Supplementary Note: Sequential replacements in a minibinder for acyl-CoA thioesterase 7

The target was acyl-CoA thioesterase 7 from Clupeocephala, possibly a single domain of it.

Target sequence: QAPSSLRLLLSPLSLRLHRVTMKLMDEVAGIVAARHCKTNIVTASVDAINFHRKIKKGCVITVSGRMTFTSNKSIEIEVFVDADPLVEAEKGKYRAVTAFFTYISLDKENKPLLVPPLKVSEEEQKRFEEGKARYLQNKAKRLADKECQQ

Starting binder sequence: MKLIMIIKKKNSVEISMVEFDGDLSEEELRKIIEKFKRWIEERYHIAYGLLKYLYKKYSKLNEEIRKAFEELIKEAKEKVDKDEDYELEIL

Backbone model:
């Protein structure tokens, strides 16, 4: 069901690069979450995906992730995509995409498990509080949505 | 052809990918060599993986280019070997 118009608007290389990049973001975030939780995990949400710049052909693409926040049952990973042109020696690395991924830790019976608390240094405290704000905002939205369904 | 490198550190993971479309010319290889000279200082894990990959493919092309790769690989390897907080995996 991929629309023909989508294929006409994007080159085959551009579509493949976009798809590969999104896959790598999910893989990076999942590896970080799994290493921390040491359990099965499931993606709960992907938030604030920002496409700052296009990724050009011939770039080294680097996808990285770091933990930003944990609740009792969830973990948030900030993901960055940077591109660096190989054959343009004078041009440097640039930030192409950023996003936040949230995962839930599950046991074998698909019940949520407690996530080990993130140890936060003083340098990291602002980032942690920003993650907490995102978490609380999303929680408030879920509660508001439940009231509308009733 | 694409190369995927995974760098795992204590609190972070990086995956780097590059895809080559056809063969690289000698001029393009020289530009890449200049880029690697700058990468050695701050991005030596990525440089090491890419240098080894390109060396395998292009070492027989030109002796000047081969020697440049060999020198950069030695330099990158020294920095990688000193970094005890990482795991590098090439796919």
């Amino acid at each position: 069901q991929a629309p023909s118009s989508l294929r006409l608007l994007l080159s085959p290389l551009s579509l493949r690069l976009h798809r590969v990049t999104m896959k790598l973001m999910d893989e990076v975030a999942g590896i970080v979450a799994a290493r921390h939780c040491k359990t099965n995990i499931v993606t709960a949400s992907v938030d604030a995906i920002n496409f700052h710049r296009k990724i050009k052909k011939g770039c080294v693409i680097t996808v990285s992730g770091r933990m930003t926040f944990t609740s009792n049952k969830s973990i948030e990973i900030e993901v960055f995509v940077d591109a660096d042109p190989l054959v343009e020696a004078e041009k440097g690395k640039y930030r192409a995409v950023t996003a936040f991924f949230t995962y839930i830790s599950l046991d074998k019976e698909n019940k949520p498990l407690l996530v080990p608390p993130l140890k936060v240094s003083e340098e990291e405290q602002k980032r942690f509080e920003e993650g907490k704000a995102r978490y609380l905002q999303n929680k408030a939205k879920r509660l508001a949505d439940k009231e509308c369904q009733q | 052809m694409k190369l995927i490198m995974i760098i795992k550190k204590k609190n972070s993971v990086e995956i780097s990918m590059v895809e080559f479309d056809g063969d690289l010319s000698e001029e393009e290889l020289r530009k890449i060599i200049e880029k690697f000279k700058r990468w050695i200082e701050e991005r030596y894990h990525i440089a090491y993986g890419l240098l080894k990959y390109l060396y395998k493919k292009y070492s027989k092309l030109n002796e000047e280019i081969r020697k440049a790769f060999e020198e950069l690989i030695k330099e990158a390897k020294e920095k990688v070997d000193k970094d005890e907080d990482y795991e590098l995996e090439i796919l």

All structures were modelled, and whether a replacement strengthened, weakened or preserved binding was likewise judged by computation, not by experiment.

1. As a variant of the best design so far, here the starting design, I15V/M17I was predicted to be a stronger binder of the target, by a plain margin. Both residues sit in the binder's second strand. Ile15 had lain against target Leu24 and Val28, and Val15 kept only Val28. Met17 had covered target Val20 and Leu24, whereas Ile17 kept just its backbone pairing with target Ile61. Elsewhere, binder Val13 reached Val28, and Phe36 and Leu50 reached Leu86, while Trp39 lost Val60, Leu86 and a hydrogen bond to Asp84. These contacts do not clearly explain the gain, and the two replacements were not separated. Both were carried forward.

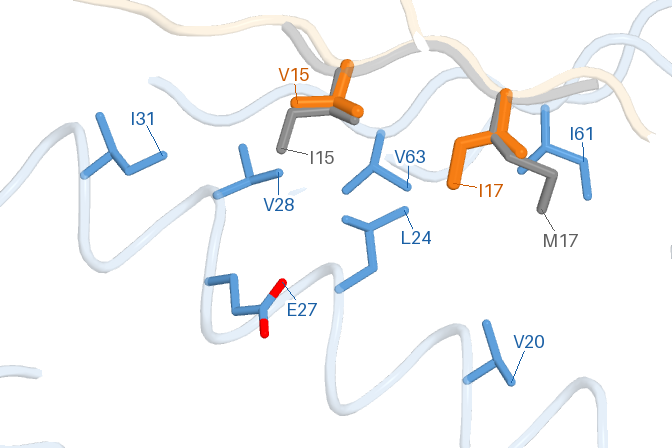
Close-up of I15V/M17I with target residues Val20, Leu24, Val28, Ile61 and Val63; the old side chains are gray, the new ones orange and the target's residues blue. These views use one predicted model apiece and draw its polar contacts as dashes; the text follows the consensus of the predictions, so the two can differ.

2. Our model suggested that E19Y/I32A greatly enhanced recognition of the target. Residue 19 lies in strand 2 and residue 32 in helix 1. Glu19 had no lasting contact with the target; Tyr19 settled against target Val20, Leu24 and Ile61, and its backbone paired with Ile61. That partner had belonged to binder Ile17, so the pose had shifted. Ala32 kept the contact with target Leu86 but gave up Val87. A likely reason is that an aromatic ring suits this nonpolar patch better than a charged carboxylate, although the share owed to I32A is unknown. The candidate became the best design so far.

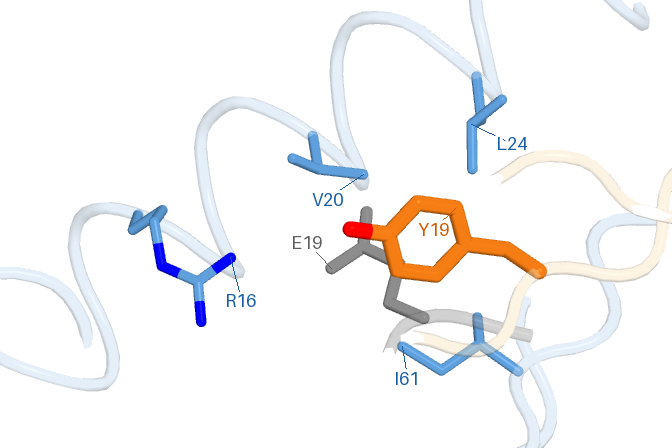
Close-up of E19Y, with the old binder laid onto the new pose and target residues Arg16, Val20, Leu24 and Ile61 drawn.

3. The binder with V13K/S16V was computed to be a hit comparable to the best design so far. Val13, in the loop before strand 2, had rested on target Arg35. Lys13 instead paired through its backbone with Met67, lay against Met67 and Leu118, and formed a side-chain hydrogen bond to the backbone of Lys119 and a salt bridge with Glu124. In strand 2, Ser16 had hydrogen-bonded to target Ser64; Val16 only touched it. Binder Lys2 also lost its salt bridge with Glu27. The new polar contacts may have been offset by those given up. Neither replacement was kept.

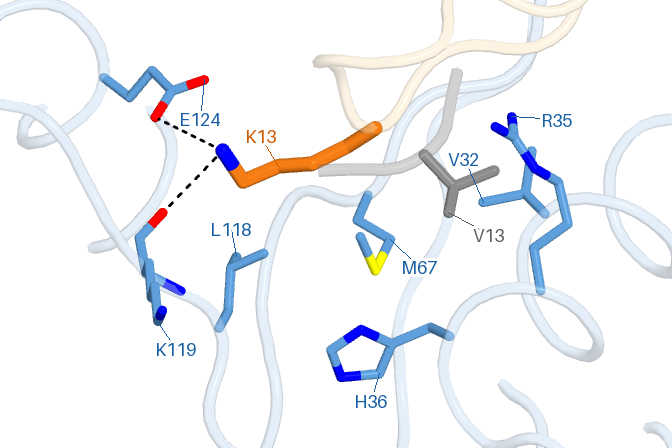
Close-up of V13K with target residues Arg35, Met67, Leu118, Lys119 and Glu124 among those drawn.

4. All told, the Y19L/K31E variant was predicted to bind the target no differently. In strand 2, Leu19 retained target Leu24, Ile61 and the backbone pairing with Ile61, losing only Val20. On helix 1, Lys31 had rested against target Val87, which Glu31 merely grazed. Leucine is also large and nonpolar, which may be why it could stand in for tyrosine. The best design so far kept Tyr19 and Lys31.

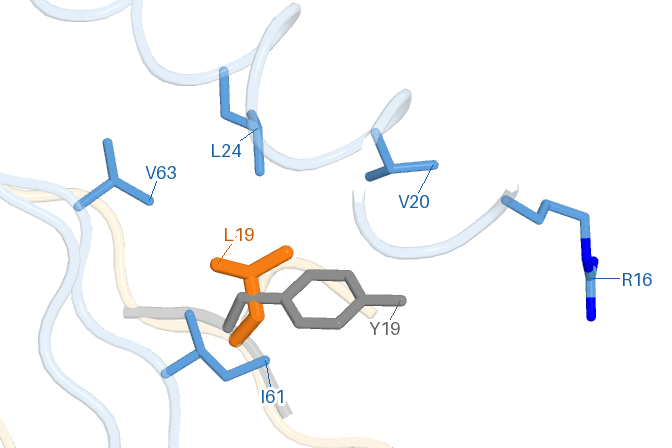
Close-up of Y19L with target residues Val20, Leu24, Ile61 and Val63 among those drawn.

5. As a variant of the best design so far, V13T was predicted to be a stronger binder of the target, by a plain margin. In the loop before strand 2, Val13 had leaned on target Arg35. Thr13 moved to Met67, touching it and making a side-chain hydrogen bond to its backbone. Around it, binder Lys8 came to rest on Arg35, and the backbones of Lys9 and Ser12 hydrogen-bonded to that same arginine, while the Lys2 salt bridge with Glu27 was lost. Threonine's hydroxyl, which valine lacks, probably contributed. As the only replacement, V13T accounts for the gain, and it was carried forward.

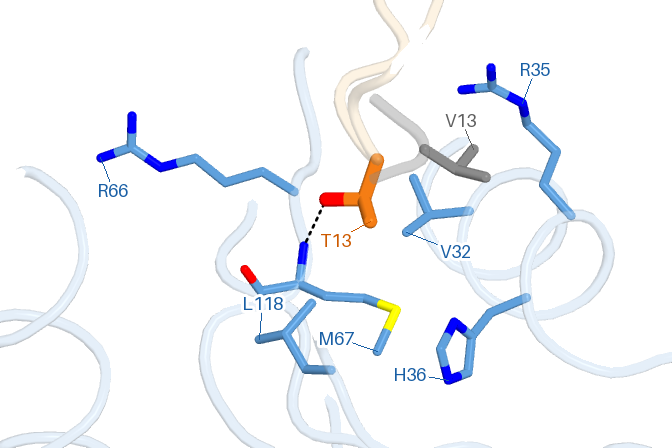
Close-up of V13T with target residues Val32, Arg35, His36, Arg66, Met67 and Leu118.

6. Our model suggested that E14K/R38A did not affect recognition of the target. Residue 14 follows Thr13 in the loop, and its backbone hydrogen bond to target Arg35 survived the change from Glu to Lys. On helix 1, Arg38 had made a side-chain hydrogen bond to the backbone of target Ala89; Ala38 had no lasting contact. At position 14, the result fits a contact made by the backbone, which a new side chain need not disturb. The best design so far stood.

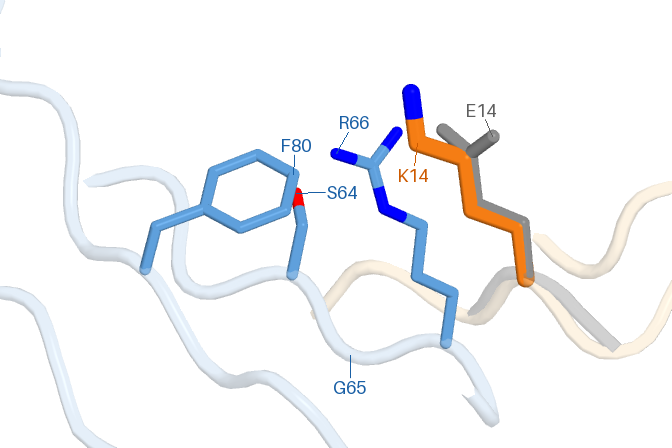
Close-up of E14K with target residues Ser64, Gly65, Arg66 and Phe80.

7. The binder with E28W was computed to be a weaker hit than the best design so far, by a plain margin. Glu28, on helix 1, rested against target Val87. Trp28 covered both Leu86 and Val87, yet neighboring contacts suffered: Ala32 came away from Leu86, and Lys35 lost its hydrogen bonds to the backbones of Pro85 and Glu88. The bulky ring may have crowded this part of the helix, costing more than its own contacts returned. Glu28 was retained.

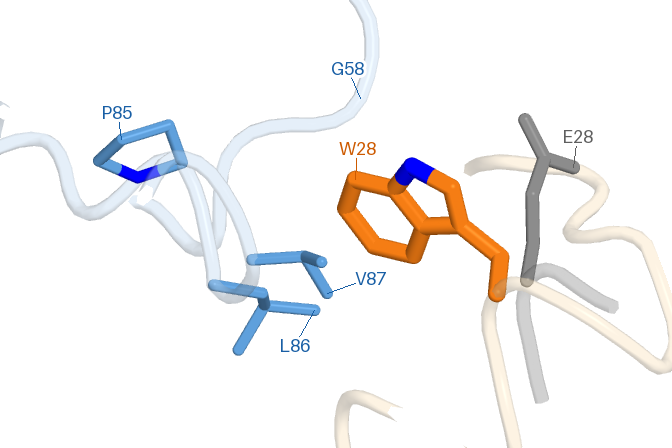
Close-up of E28W with target residues Gly58, Pro85, Leu86 and Val87.

8. All told, the Y19W/E28R variant was predicted to bind the target no differently. In strand 2, Trp19 kept every contact of Tyr19, with target Val20, Leu24 and Ile61, and added Leu17. On helix 1, Arg28 stayed against Val87 and gained a salt bridge with Glu88. Meanwhile, Thr13 gave up its hydrogen bond to the Met67 backbone, binder Val15 left Val28, and binder Ile17 left Glu27. These losses may have balanced the gains. Neither replacement was adopted.

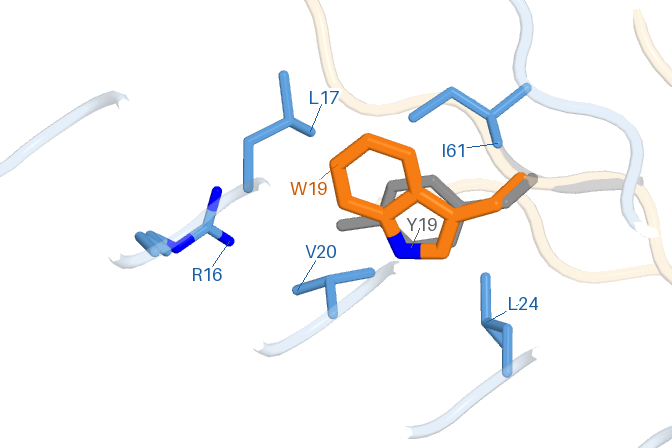
Close-up of Y19W with target residues Arg16, Leu17, Val20, Leu24 and Ile61.

9. As a variant of the best design so far, K31R was predicted to be an equally effective binder of the target. Lys31, on helix 1, lay against target Val87, and Arg31 did the same; no other contact changed. Both side chains are long and positively charged, so the similarity is unsurprising. Lys31 was kept.

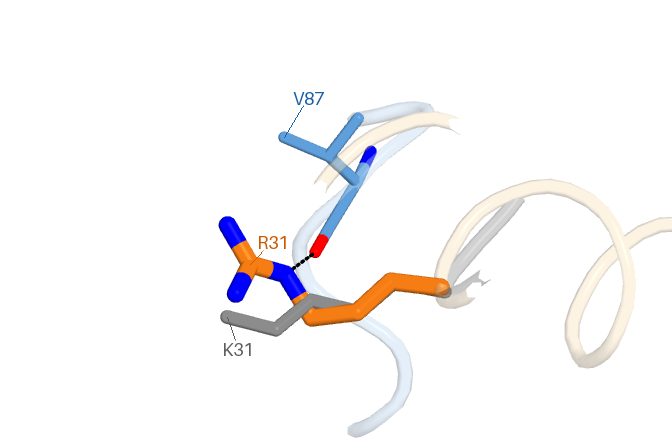
Close-up of K31R with target residue Val87.

10. Our model suggested that R43Q/I46E did not affect recognition of the target. Arg43, in the loop after helix 1, formed a salt bridge with target Asp84 but also sat near Lys93, which carries the same charge. Gln43 only brushed both. On helix 2, Ile46 had skimmed target Val60 and Thr62, and Glu46 skimmed Thr62 and Lys93. Neutral glutamine gives up an attraction and a repulsion together, which may explain the small net effect. The best design so far was unchanged.

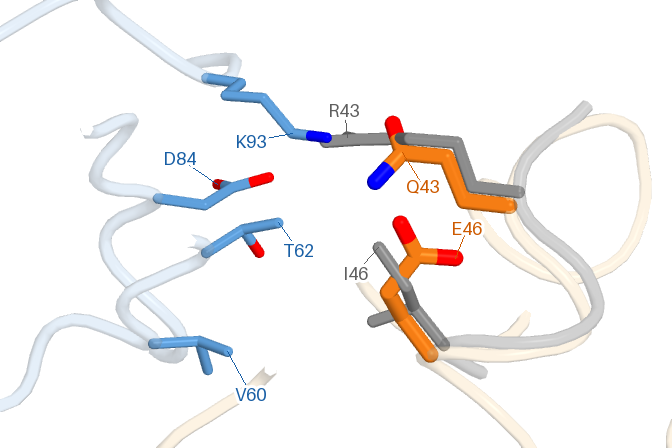
Close-up of R43Q/I46E with target residues Val60, Thr62, Asp84 and Lys93.

11. The binder with V15A was computed to be a hit comparable to the best design so far. In strand 2, Val15 touched target Val28, Ile31, Val32 and Arg35. Ala15 lost all four contacts but kept the backbone pairing with Gly65. Binder Ile6 moved onto Ile31, and Thr13 exchanged its hydrogen bond to the Met67 backbone for contact with Arg35, including a backbone hydrogen bond. These rearrangements may have made up for the smaller side chain. Val15 was retained.

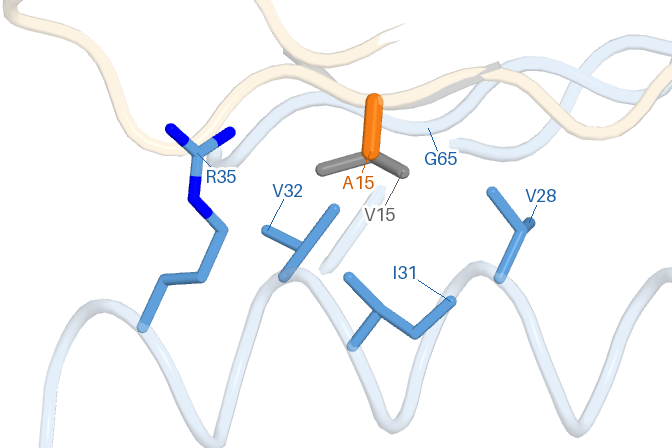
Close-up of V15A with target residues Val28, Ile31, Val32, Arg35 and Gly65.

12. All told, the E28R variant was predicted to bind the target no differently. On helix 1, Arg28 remained against target Val87, as Glu28 had, but this time without a salt bridge to Glu88. Thr13 again lost its hydrogen bond to the Met67 backbone and moved toward Arg35 and His36, while binder Val15 left Val28 and binder Ile17 left Glu27. The preserved Val87 contact may matter more here than the sign of the charge. Glu28 stayed in place.

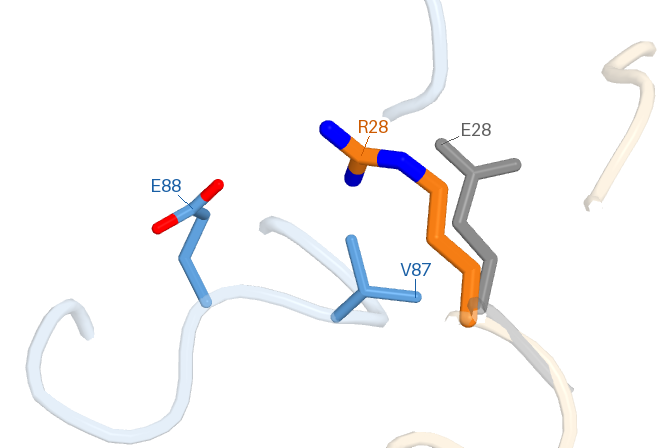
Close-up of E28R with target residues Val87 and Glu88.

13. As a variant of the best design so far, T13V/I17G was predicted to be a far weaker binder of the target. In the loop, Val13 lost the contact and hydrogen bond to Met67 and only grazed Val32 and Gly65. In strand 2, Ile17 had covered target Glu27 and Val28; Gly17 kept only the backbone pairing with Val63. The backbone hydrogen bonds from Ser12 and Glu14 to Arg35 also disappeared. Glycine has no side chain to cover the target, a probable part of the loss, but the two replacements cannot be told apart. Neither was kept.

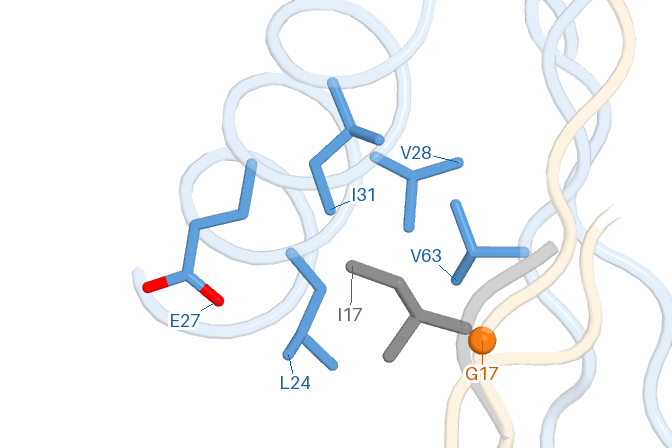
Close-up of I17G with target residues Leu24, Glu27, Val28, Ile31 and Val63.

14. Our model suggested that K35M did not affect recognition of the target. On helix 1, Lys35 formed a salt bridge with target Asp84, hydrogen-bonded to the backbones of Pro85, Glu88 and Lys91, and lay against Pro85 and Leu86. Uncharged Met35 lost all of these and touched only Ala89. The contacts do not explain why so large a loss carried no predicted cost. Lys35 remained.

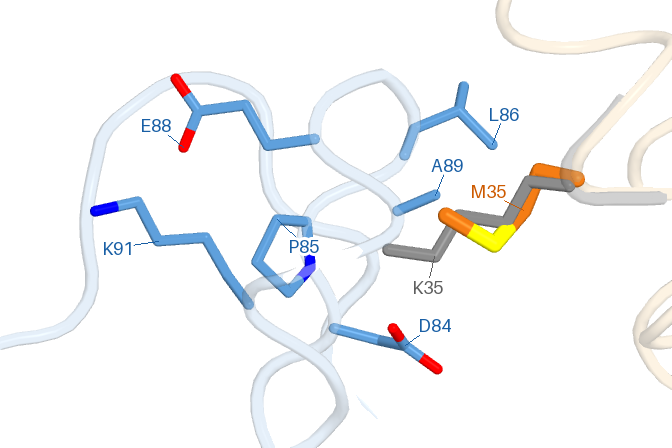
Close-up of K35M with target residues Asp84, Pro85, Leu86, Glu88, Ala89 and Lys91.

15. The binder with K8L/T13I was computed to be a weaker hit than the best design so far, by a plain margin. In strand 1, Lys8 had lain against target Arg35, which Leu8 only grazed. In the loop, Ile13 touched Val32 and Met67 but lost the hydrogen bond to the Met67 backbone. The Lys9 backbone hydrogen bond to Arg35 vanished, and binder Val15 left Val28 and Arg35. Isoleucine cannot replace threonine's polar contact, which may have contributed, though K8L was changed at the same time. Both positions stayed as they were.

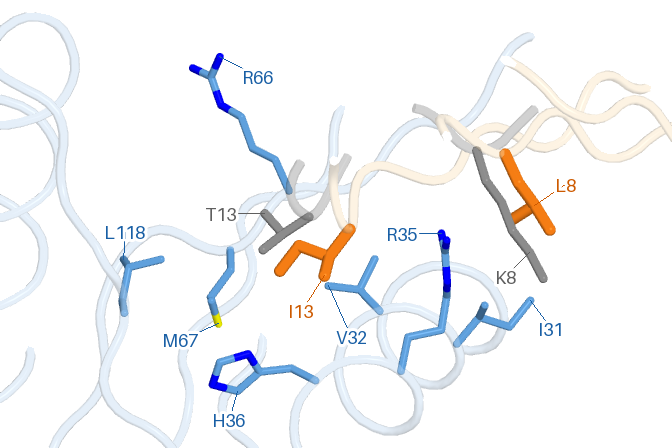
Close-up of K8L/T13I with target residues Val32, Arg35 and Met67 among those drawn.

16. All told, the R38E variant was predicted to bind the target no differently. On helix 1, Arg38's hydrogen bond to the backbone of target Ala89 was lost, and Glu38 found no lasting contact. Lys35 also lost its salt bridge with Asp84. As neither loss brought a predicted penalty, both contacts probably add little in this setting. Arg38 was retained.

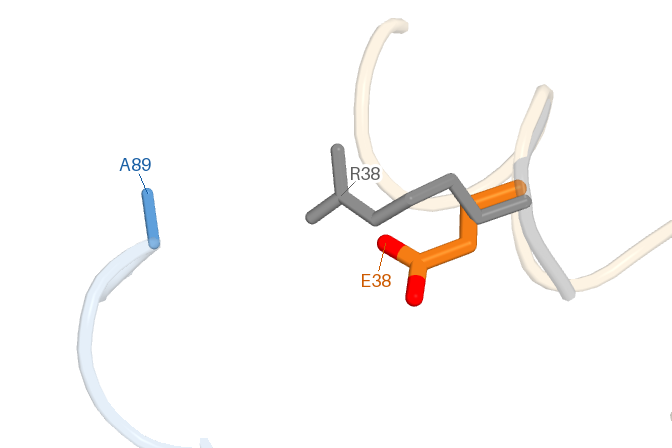
Close-up of R38E with target residue Ala89.

17. As a variant of the best design so far, K8F/E28D was predicted to be an equally effective binder of the target. In strand 1, Phe8 still lay against target Arg35; on helix 1, Asp28 still met Val87. The backbone hydrogen bonds from Lys9, Ser12 and Glu14 to Arg35 were lost, while Leu50 gained Leu86. Keeping both direct contacts may have helped to hold the prediction level. Neither replacement was adopted.

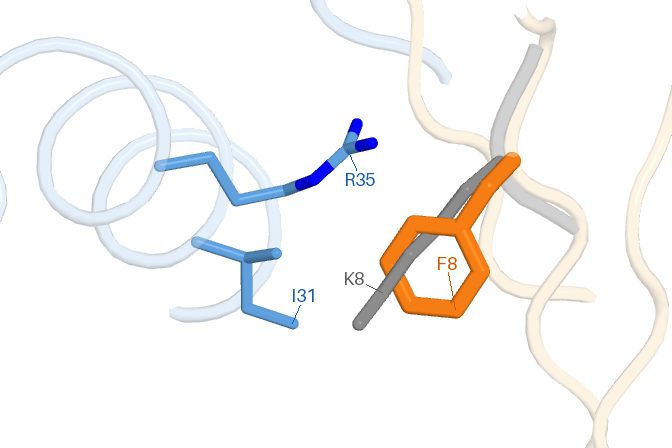
Close-up of K8F with target residues Ile31 and Arg35.

18. Our model suggested that F36M did not affect recognition of the target. On helix 1, Phe36 lay against target Leu86, which Met36 only brushed. Trp39 also left Leu86, while Leu50, on helix 2, moved onto it. That nonpolar substitute may have covered part of the loss. Phe36 was kept.

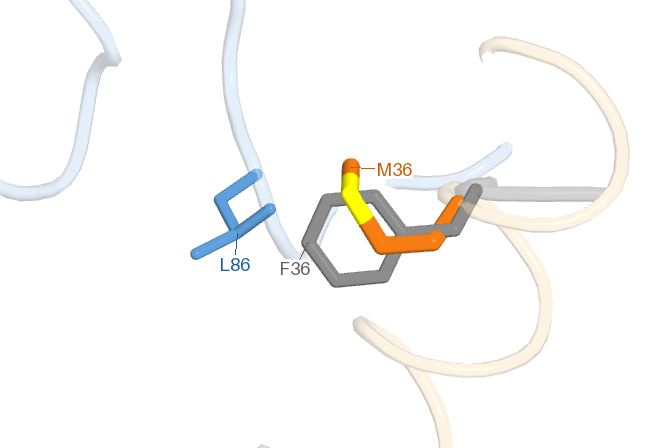
Close-up of F36M with target residue Leu86.

The best design overall was the one reached with V13T, carrying V13T/I15V/M17I/E19Y/I32A relative to the start. It was predicted to bind far more strongly than the starting design, with a confidently modelled interface.

Final binder sequence: MKLIMIIKKKNSTEVSIVYFDGDLSEEELRKAIEKFKRWIEERYHIAYGLLKYLYKKYSKLNEEIRKAFEELIKEAKEKVDKDEDYELEIL

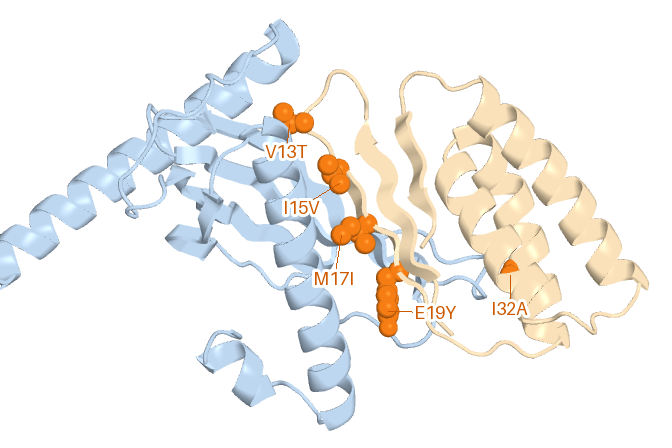
The whole final complex, with the target pale blue, the binder pale orange and the side chains that differ from the start shown as orange spheres.

Taken together, the predictions favor a binder whose second strand pairs with target residues 61 to 65 and turns nonpolar side chains toward the target helix containing Val20, Leu24 and Val28. Position 19 wants a large nonpolar or aromatic residue: Tyr arrived with a large gain, shared with I32A, and Leu and Trp held level in paired tests. Position 17 appears to want a branched nonpolar side chain, and Gly is best avoided, although its large loss was shared with T13V. Position 15 accepts Val or Ala. At position 13, Thr improved on Val by itself; Ile and Val fared worse later, but only alongside other replacements. The Met67 hydrogen bond is not essential, since it was lost in candidates that held level. On helix 1, position 28 should keep contact with Val87 through a modest or flexible polar side chain, such as Glu or Arg, and avoid bulky Trp. Positions 31, 35, 36 and 38 tolerated the replacements tried, so their contacts with the loop from Leu86 to Lys91 seem individually dispensable. Position 8 took Phe without a predicted loss, while Leu was tested only in a weaker pair. The predictions thus favor securing the strand's nonpolar face and the neighboring loop first, rather than adding bulk or charge along the helix.